Student: The target is a DUF2249 domain-containing protein from Halorhabdus: MPTTTLDLRDVPPPERHPKIHDAFENLESGEALQIVNDHEPKPLFYEFQAEVESFDADRYEVERRGDGEFLATLPKK

The starting nanobody, numbered sequentially, is: QVQLVESGGGLVQAGGSLRLSCAASERNLSRYDIGWFRQAPGKEREFVAAISWRFGLTDYADSVKGRFTISRDNNKNTISLQMNSLKPEDTAVYYCAAVYFLANIRRESDYIHWGQGTQVTVSS

Predicted structure:
């Protein structure tokens, strides 16, 4: 599955929300956005589940790769 | 600009309870999470609890889990911190603060709007 990675740890907080939505909108069907973050982004999952119809919530994954590093995968239908 | 005003602080005996409130001037807080921090004399300010404004997701410092409950009142644009089973160690100035949605809710330096604080004193 083709995956685009966005590392939020270097992005100022006000810029994160629009960058995530722009990156997801630019995906093609069957691709995924992977977000690298310093915490589990639970509010993001709920926002996408509620507002982004092309988000494949059933295949959402979060992996903790160590202290302060989380990978969240947001697949596009 | 978001303005935050805390209330509900005071003096209480150990084992008692207090309820703090944080009133926000901004009507639309959907892009923010709200947290409570506290600073005891001679100590660094520390995370207490936070709530996602839009989804009501909560997080607590280990030292307060089971004793404190953060909640929101959608009708009054306020966040409350119910503090039960208070201990002398909970004595501090309590600050309400706002952070952008998707920032790290436990990290003090991510918070961009701060209240002036309310004193909580727990006597033995």
């Amino acid at each position: 599955m083709p995956t685009t990675t966005l590392d939020l740890r270097d992005v100022p907080p006000p810029e994160r929300h629009p960058k995530i939505h722009d990156a997801f909108e630019n995906l093609e069907s069957g691709e995924a956005l992977q977000i690298v973050n310093d915490h589990e982004p639970k509010p993001l999952f709920y926002e996408f589940q509620a507002e982004v119809e092309s988000f494949d919530a059933d295949r959402y994954e979060v992996e903790r790769r160590g202290d302060g590093e989380f990978l969240a995968t947001l697949p596009k239908k | 600009q978001v303005q935050l005003v805390e209330s509900g602080g005071g003096l209480v005996q150990a084992g008692g309870s207090l309820r703090l409130s944080c009133a926000a001037s901004e009507r639309n807080l959907s892009r923010y999470d709200i947290g409570w921090f506290r600073q005891a004399p001679g100590k660094e300010r520390e995370f207490v609890a936070a709530i996602s404004w839009r989804f009501g997701l909560t997080d607590y410092a280990d030292s307060v889990k089971g004793r404190f409950t953060i909640s929101r009142d959608n009708n009054k644009n306020t966040i409350s911190l119910q503090m039960n089973s208070l201990k002398p160690e909970d004595t501090a100035v309590y600050y309400c603060a706002a952070v952008y949605f998707l920032a790290n809710i436990r990290r003090e330096s991510d918070y961009i709007h701060w209240g002036q604080g309310t004193q909580v004193t727990v006597s033995s």

Tutor: Every structure and outcome here is computed, and none has been confirmed by experiment.

Student: Take S52G+R54V+Y100P+N104A. The starting binder has no reliable placement, so the old residues have no assignable contacts. Is this variant predicted to bind more strongly or more weakly?

Tutor: More weakly. It is not placed reliably either, so contacts cannot explain the drop. The starting design remains the parent sequence.

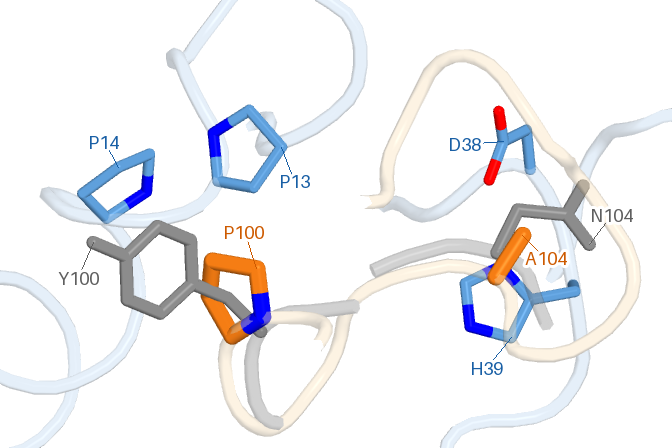
Y100P and N104A with target Pro13, Pro14, Asp38 and His39, showing old side chains in gray, new ones in orange and target residues in blue. Dashes in these pictures mark polar contacts in a single prediction; the text counts only contacts that most of the models share.

Student: Does S52N+F101S, again at positions without known contacts, leave predicted affinity intact?

Tutor: No, it actually increases, and a defined pose emerges. Asn52 in CDR2 rests on target Pro43, while Ser101 in CDR3 grazes target His17 and Pro43. Removing the bulky phenyl ring may let the loop settle, though either substitution could be responsible. This becomes the parent sequence.

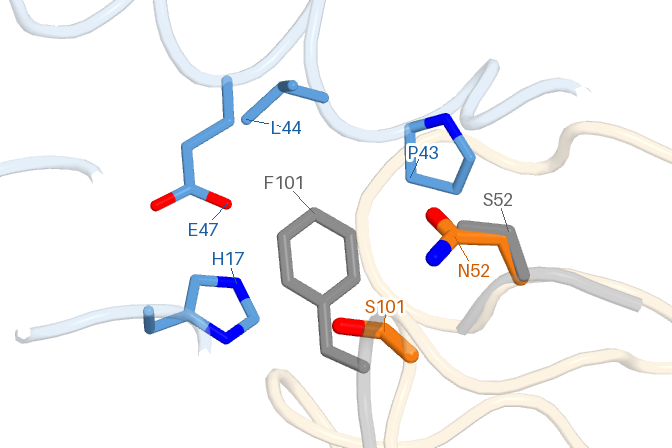
F101S and S52N with target His17, Pro43, Leu44 and Glu47.

Student: Next is L57Y+Y100S+L102F+R107K. Leu57 lies against target Lys42, Pro43 and Tyr46, and Tyr100 against target Pro14. Leu102 touches target His17 and Leu44, its backbone hydrogen-bonding to target Arg16, and Arg107 forms a salt bridge with target Asp38. Is the prediction favourable or unfavourable?

Tutor: Unfavourable, and the pose becomes uncertain. So many contacts are disturbed together that no single substitution can be blamed.

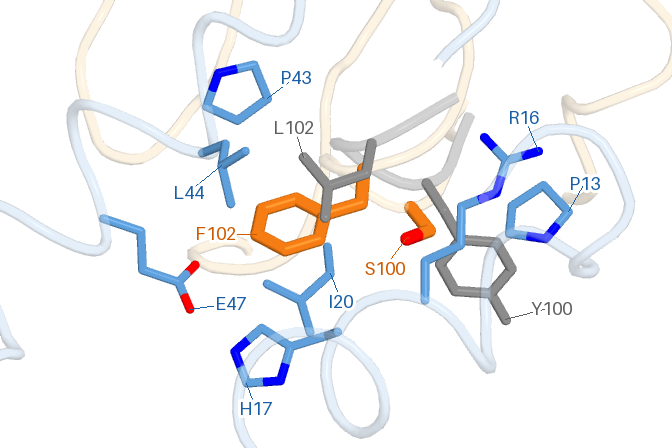
L102F and Y100S with target residues including Pro13, Arg16, His17 and Leu44.

Student: In D33S+N52D+Y100H+S101W, Asp33 has no steady partner, while the others touch the target's Pro43, Pro14 and His17. Stronger or weaker in the model?

Tutor: Neither; it is about equivalent, so the parent sequence stays. Asp52 still meets target Pro43, His100 covers target Pro13 and Pro14, and Trp101 reaches target His17, Pro43 and Glu47. Binder Phe55 also gains target Pro43. More contact does not necessarily help.

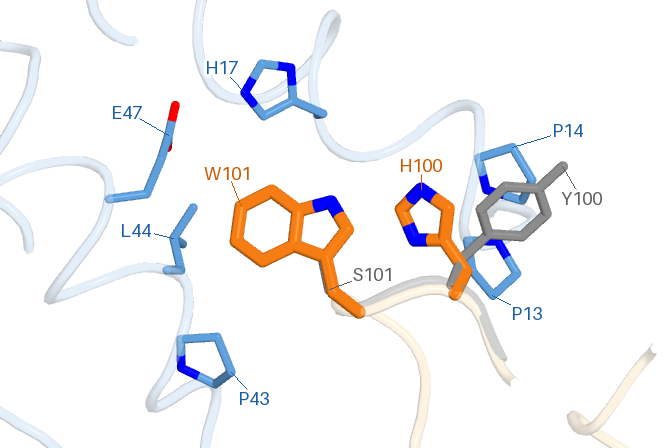
S101W and Y100H with target Pro13, Pro14, His17, Pro43 and Glu47.

Student: R31K+Y100L+S101A+L102F changes Arg31 in CDR1, which leans on target His17, and the CDR3 stretch facing target Pro14, His17 and Leu44. Is modelled affinity intact?

Tutor: No, it drops. Lys31 and Ala101 have no steady contacts, and Leu100 stays on target Pro14. Phe102 keeps the backbone bond and spreads to target Ile20, Pro43 and Glu47. Both Phe102 variants have fared worse, so the ring may be too large, but neither isolates it.

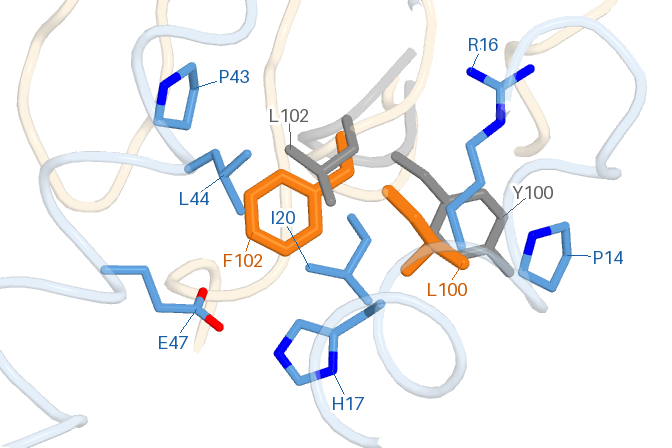
L102F and Y100L with target Pro14, His17, Ile20, Pro43 and Leu44.

Student: R31T+Y100H replaces residues touching target His17 and Pro14, respectively. Is it expected to be favourable for binding?

Tutor: It looks neutral and is not kept. Thr31 loses the contact, while His100 holds target Pro14. A smaller ring apparently serves against that proline, and Arg31 seems dispensable here.

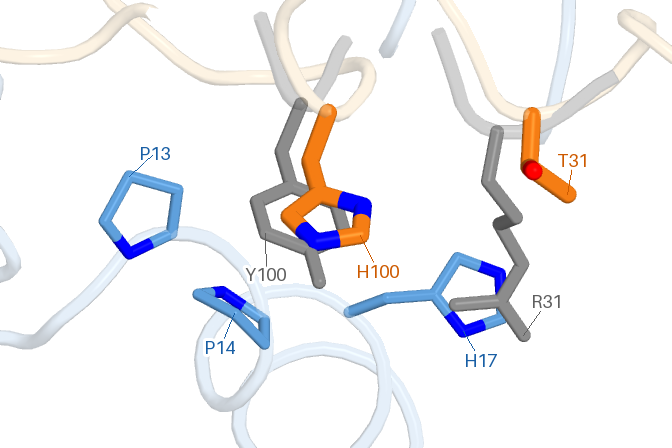
Y100H and R31T with target Pro13, Pro14 and His17.

Student: F55L+L102I alters Phe55, which sits against target Tyr46 and Glu47, and Leu102, by target His17 and Leu44. Is a stronger or weaker binder predicted?

Tutor: A much weaker one, with no dependable pose. Both new residues are hydrophobic, so shape may matter: leucine lacks the flat ring, and isoleucine branches closer to the backbone.

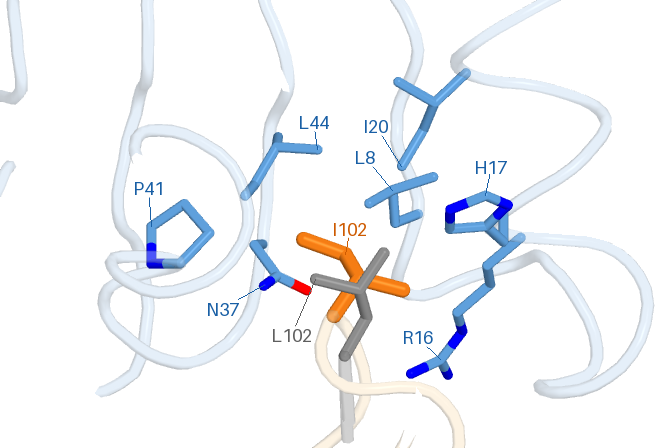
L102I with target residues including Arg16, His17, Ile20 and Leu44.

Student: Does predicted affinity survive F55V+Y100F, at the contacts with target Tyr46, Glu47 and Pro14?

Tutor: No, it falls steeply, and the placement becomes unreliable. Position 100 has tolerated another ring, so I suspect Val55, which is probably too short to cover target Tyr46.

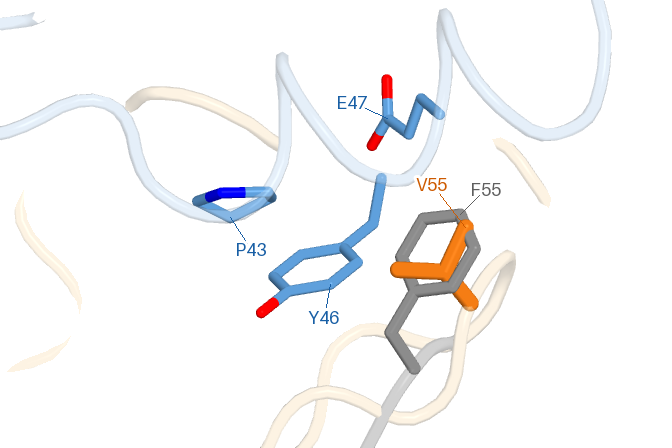
F55V with target Pro43, Tyr46 and Glu47.

Student: F55Y+R107I changes that same phenylalanine and the arginine paired with target Asp38. Favourable or unfavourable, as computed?

Tutor: Strongly unfavourable, with no trustworthy pose. Isoleucine cannot form the salt bridge, and tyrosine's hydroxyl may fit poorly. Either could account for it.

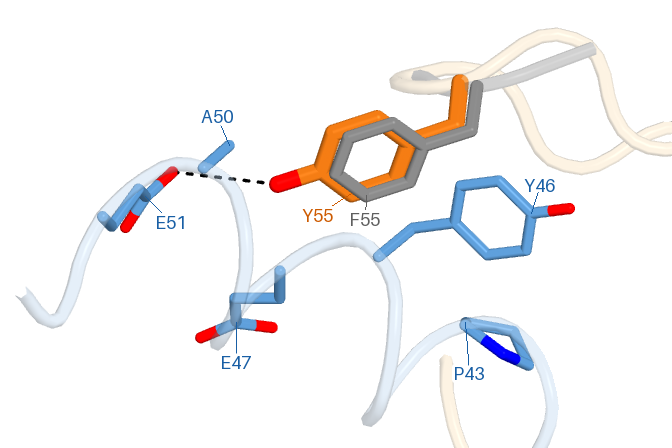
F55Y with target Pro43, Tyr46, Glu47, Ala50 and Glu51.

Student: In Y100H+I105P+R107K+D110E, Tyr100 touches target Pro14, Arg107 pairs with target Asp38, and Ile105 and Asp110 have no steady partners. Stronger or weaker in the prediction?

Tutor: Stronger, and this becomes the parent sequence. His100 spans target Pro13 and Pro14, Pro105 brushes target His39, and Lys107 keeps the salt bridge. Glu110 touches target Pro13 and pairs with target Arg16, despite lying near the like-charged target Asp38. Binder Ser101 now hydrogen-bonds to target Glu47, and binder Asn104 meets target Asp38. Glutamate's longer reach and proline's rigidity plausibly help, though neither is isolated.

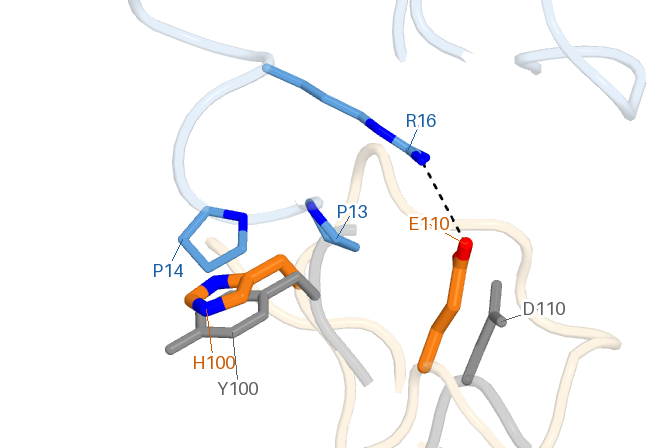
Y100H and D110E with target Pro13, Pro14 and Arg16.

Student: Consider S30N+R31T+S101P+K107R. Ser30 has no steady contact, but Arg31 now hydrogen-bonds to target His17 and pairs with target Glu51. Ser101 bonds to target Glu47, and Lys107 to target Asp38. Is expected affinity intact?

Tutor: No, it drops. Asn30 and Thr31 make no steady contact, and Pro101 only skims target Pro43. Arg107 keeps the salt bridge, but binder Asn104 loses its packing against target Asp38. Proline may strain the loop at 101, although the cause is unresolved.

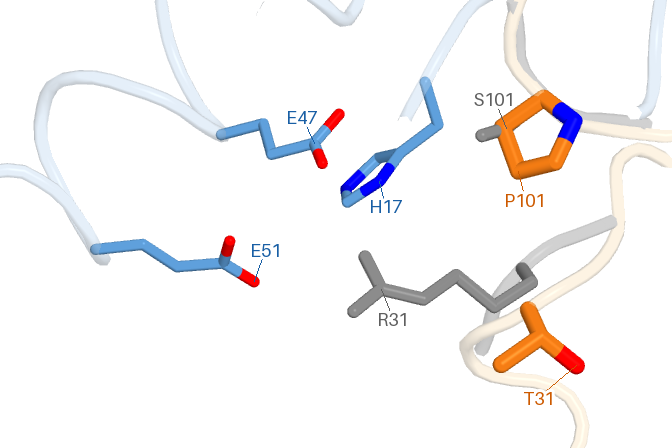
R31T and S101P with target His17, Glu47 and Glu51.

Student: R31T+D33T+V99A+E108A also removes Arg31 from target His17 and Glu51; the other positions have no steady contacts. Is the prediction favourable or unfavourable?

Tutor: Favourable, giving a new parent sequence. None of the new residues steadily touches the target. Binder Pro105 settles onto target His39, while binder Ser101 loses its hydrogen bond to target Glu47. The contacts do not explain the gain, but they suggest that Arg31's bonds and that hydrogen bond are not essential.

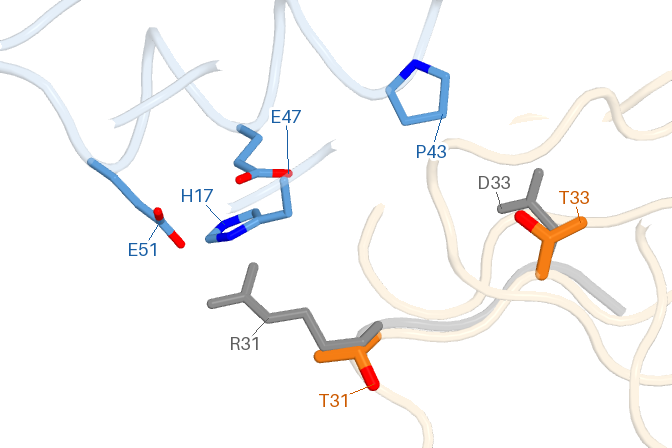
R31T and D33T with target His17, Pro43, Glu47 and Glu51.

Student: For N52D+S101N, Asn52 rests on target Pro43, and Ser101 lightly touches target Pro43 and Glu47. Is the modelled binder stronger or weaker?

Tutor: Far weaker, with no settled pose. A negative charge near target Glu47 might be costly, yet Asp52 appeared earlier in a neutral variant, so any penalty seems to depend on its neighbours.

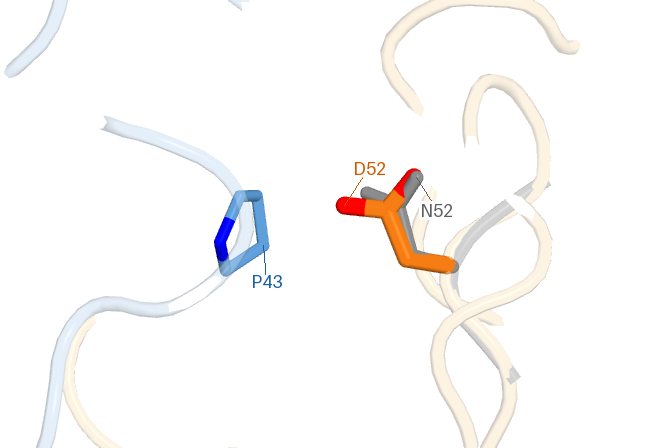
N52D with target Pro43, the variant laid onto the earlier design's pose.

Student: In H100L+S101A+A103T+P105H, His100 covers target Pro13 and Pro14, and Ser101 grazes target Pro43 and Glu47. Ala103 touches target Pro13 and bonds through its backbone to target His39, which Pro105 also contacts. Does predicted affinity hold?

Tutor: No, it declines. Leu100 and Thr103 preserve their contacts, Ala101 just brushes target Pro43, and His105 has no steady partner. Binder Leu102 trades packing against target Arg16 for target Pro43. Losing the proline may loosen CDR3, though the other substitutions could contribute.

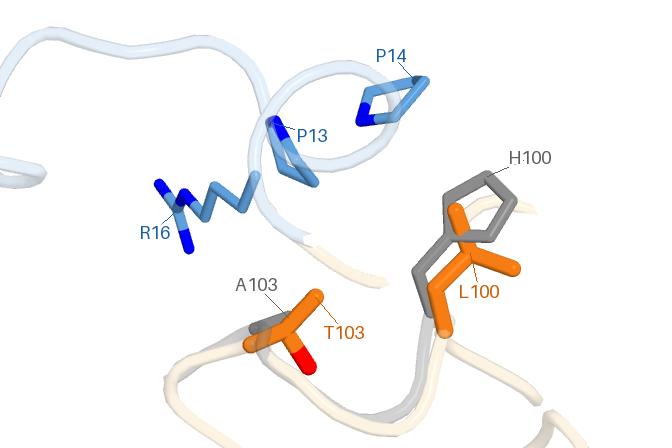
A103T and H100L with target Pro13, Pro14 and Arg16.

Student: N104L+P105Q changes the pair lying against target His39, where Asn104 also hydrogen-bonds to target Asp38. Favourable or unfavourable in the model?

Tutor: Very unfavourable, and the binder is no longer reliably placed. Leucine's side chain cannot hydrogen-bond, and glutamine lacks proline's rigidity, so this turn probably loses both an anchor and its shape.

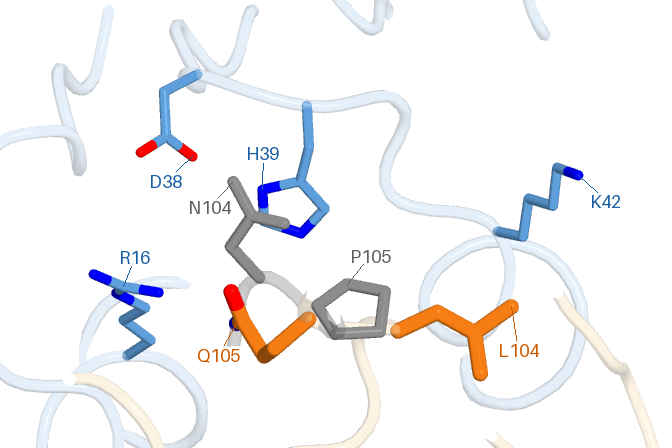
N104L and P105Q with target Arg16, Asp38, His39 and Lys42, the variant laid onto the earlier design's pose.

Student: N52E+L57F+S101G+K107R alters the residues around target Pro43, including Leu57, which also touches target Lys42 and Tyr46, plus the lysine paired with target Asp38. Is binding predicted to be stronger or weaker?

Tutor: Much weaker. Yet Glu52, Phe57 and Arg107 keep the same partners, Gly101 still grazes target Pro43, and binder Phe55 gains it. The contacts offer little explanation; added charge, bulk or flexibility could each be at fault.

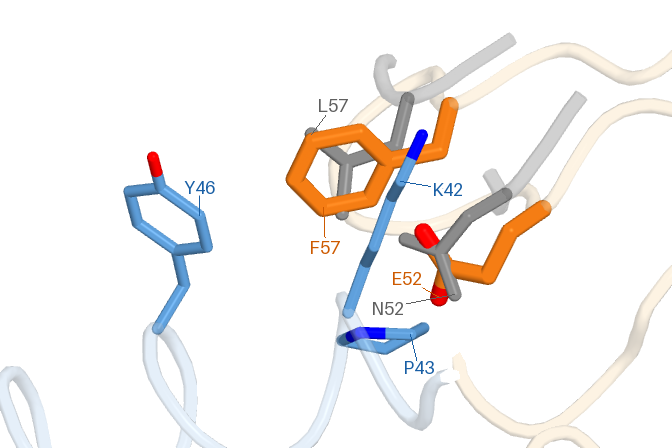
L57F and N52E with target Lys42, Pro43 and Tyr46.

Student: In N52E+F55H+L102P+N104D, the old residues face the target's Pro43, Tyr46, Leu44 and Asp38, respectively, and Leu102's backbone bonds to target Arg16. Is computed affinity intact?

Tutor: No, it plunges, and no clear pose remains. Proline lacks a backbone NH, Asp104 could repel target Asp38, and histidine is more polar than phenylalanine. Their effects cannot be separated.

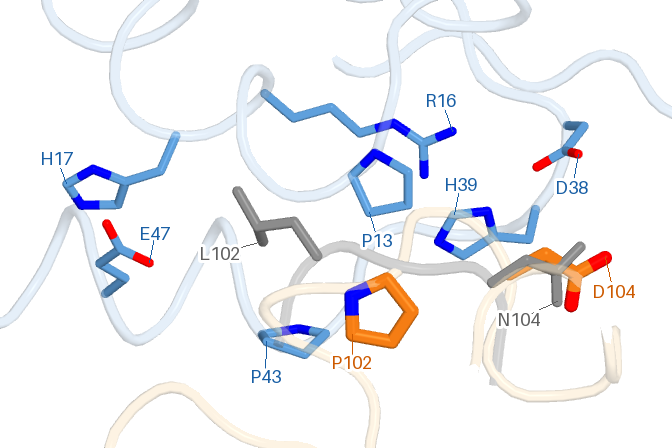
L102P and N104D with target residues including Arg16, His17, Asp38 and His39, the variant laid onto the earlier design's pose.

Student: F55Y+H100R replaces the ring on target Tyr46 and Glu47 and the one on target Pro13 and Pro14. Is it expected to be favourable or unfavourable?

Tutor: Strongly unfavourable, and the binder adopts a different pose. Tyr55 lies against target Lys42 and Pro43, while Arg100 ends up near the like-charged target Arg64. Changing both rings may leave the original pose unsupported.

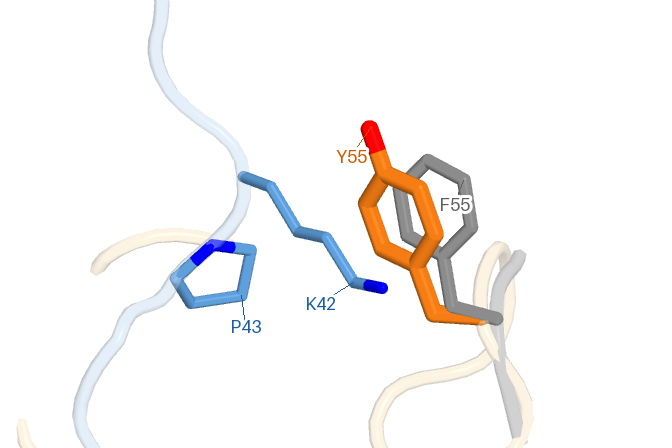
F55Y with target Lys42 and Pro43, the old binder laid onto the new pose.

Student: With N52D+L57Y, both old residues touch target Pro43, and Leu57 also meets target Lys42 and Tyr46. Stronger or weaker, as predicted?

Tutor: Far weaker. Asp52 stays on target Pro43, but Tyr57 retains only target Lys42. Every aromatic tried at 57 has accompanied a decline, suggesting that leucine fits better, though Asp52 may share the blame.

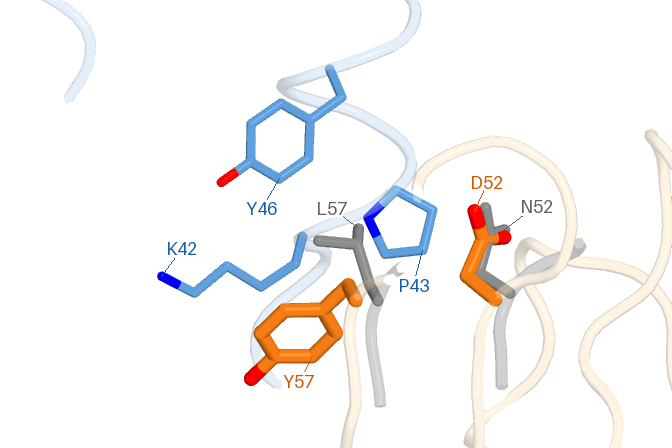
L57Y and N52D with target Lys42, Pro43 and Tyr46.

Student: Which design is best overall?

Tutor: The one carrying R31T+D33T+S52N+V99A+Y100H+F101S+I105P+R107K+E108A+D110E. It is predicted to bind far better than the start, with moderate confidence in its interface: QVQLVESGGGLVQAGGSLRLSCAASERNLSTYTIGWFRQAPGKEREFVAAINWRFGLTDYADSVKGRFTISRDNNKNTISLQMNSLKPEDTAVYYCAAAHSLANPRKASEYIHWGQGTQVTVSS

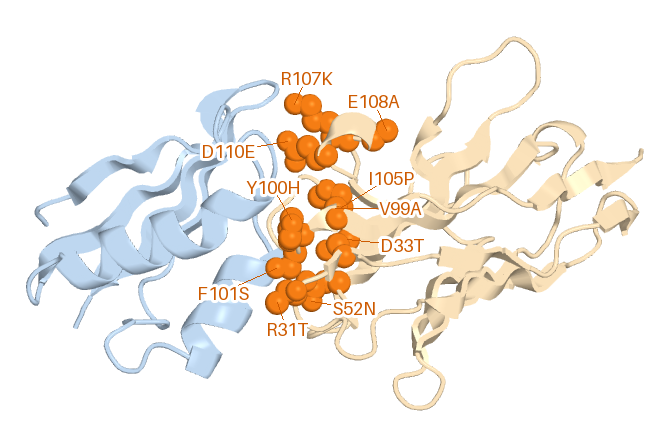
The final complex, with the target pale blue, the binder pale orange and side chains that differ from the start as orange spheres.

Student: What does this target want from a binder?

Tutor: The predictions favour CDR2 covering the target helix that carries Lys42, Pro43 and Tyr46, using the binder's neutral Asn52, aromatic Phe55 and aliphatic Leu57, while binder Arg54 pairs with target Glu51.

In CDR3, they favour a ring such as His100 against target Pro13 and Pro14, serine at 101, and Leu102 against target Arg16, His17 and Leu44. Binder Ala103, Asn104 and Pro105 hold the target's Asp38–His39 loop through hydrogen bonds and packing. Position 107 suits a positive charge for target Asp38, and 110 a long acidic side chain for target Arg16.

They disfavour replacing binder Phe55, Leu102, Asn104 or Pro105, putting aromatics at 57 and, usually, putting acids at 52. Since substitutions always came in groups, these preferences remain inferences.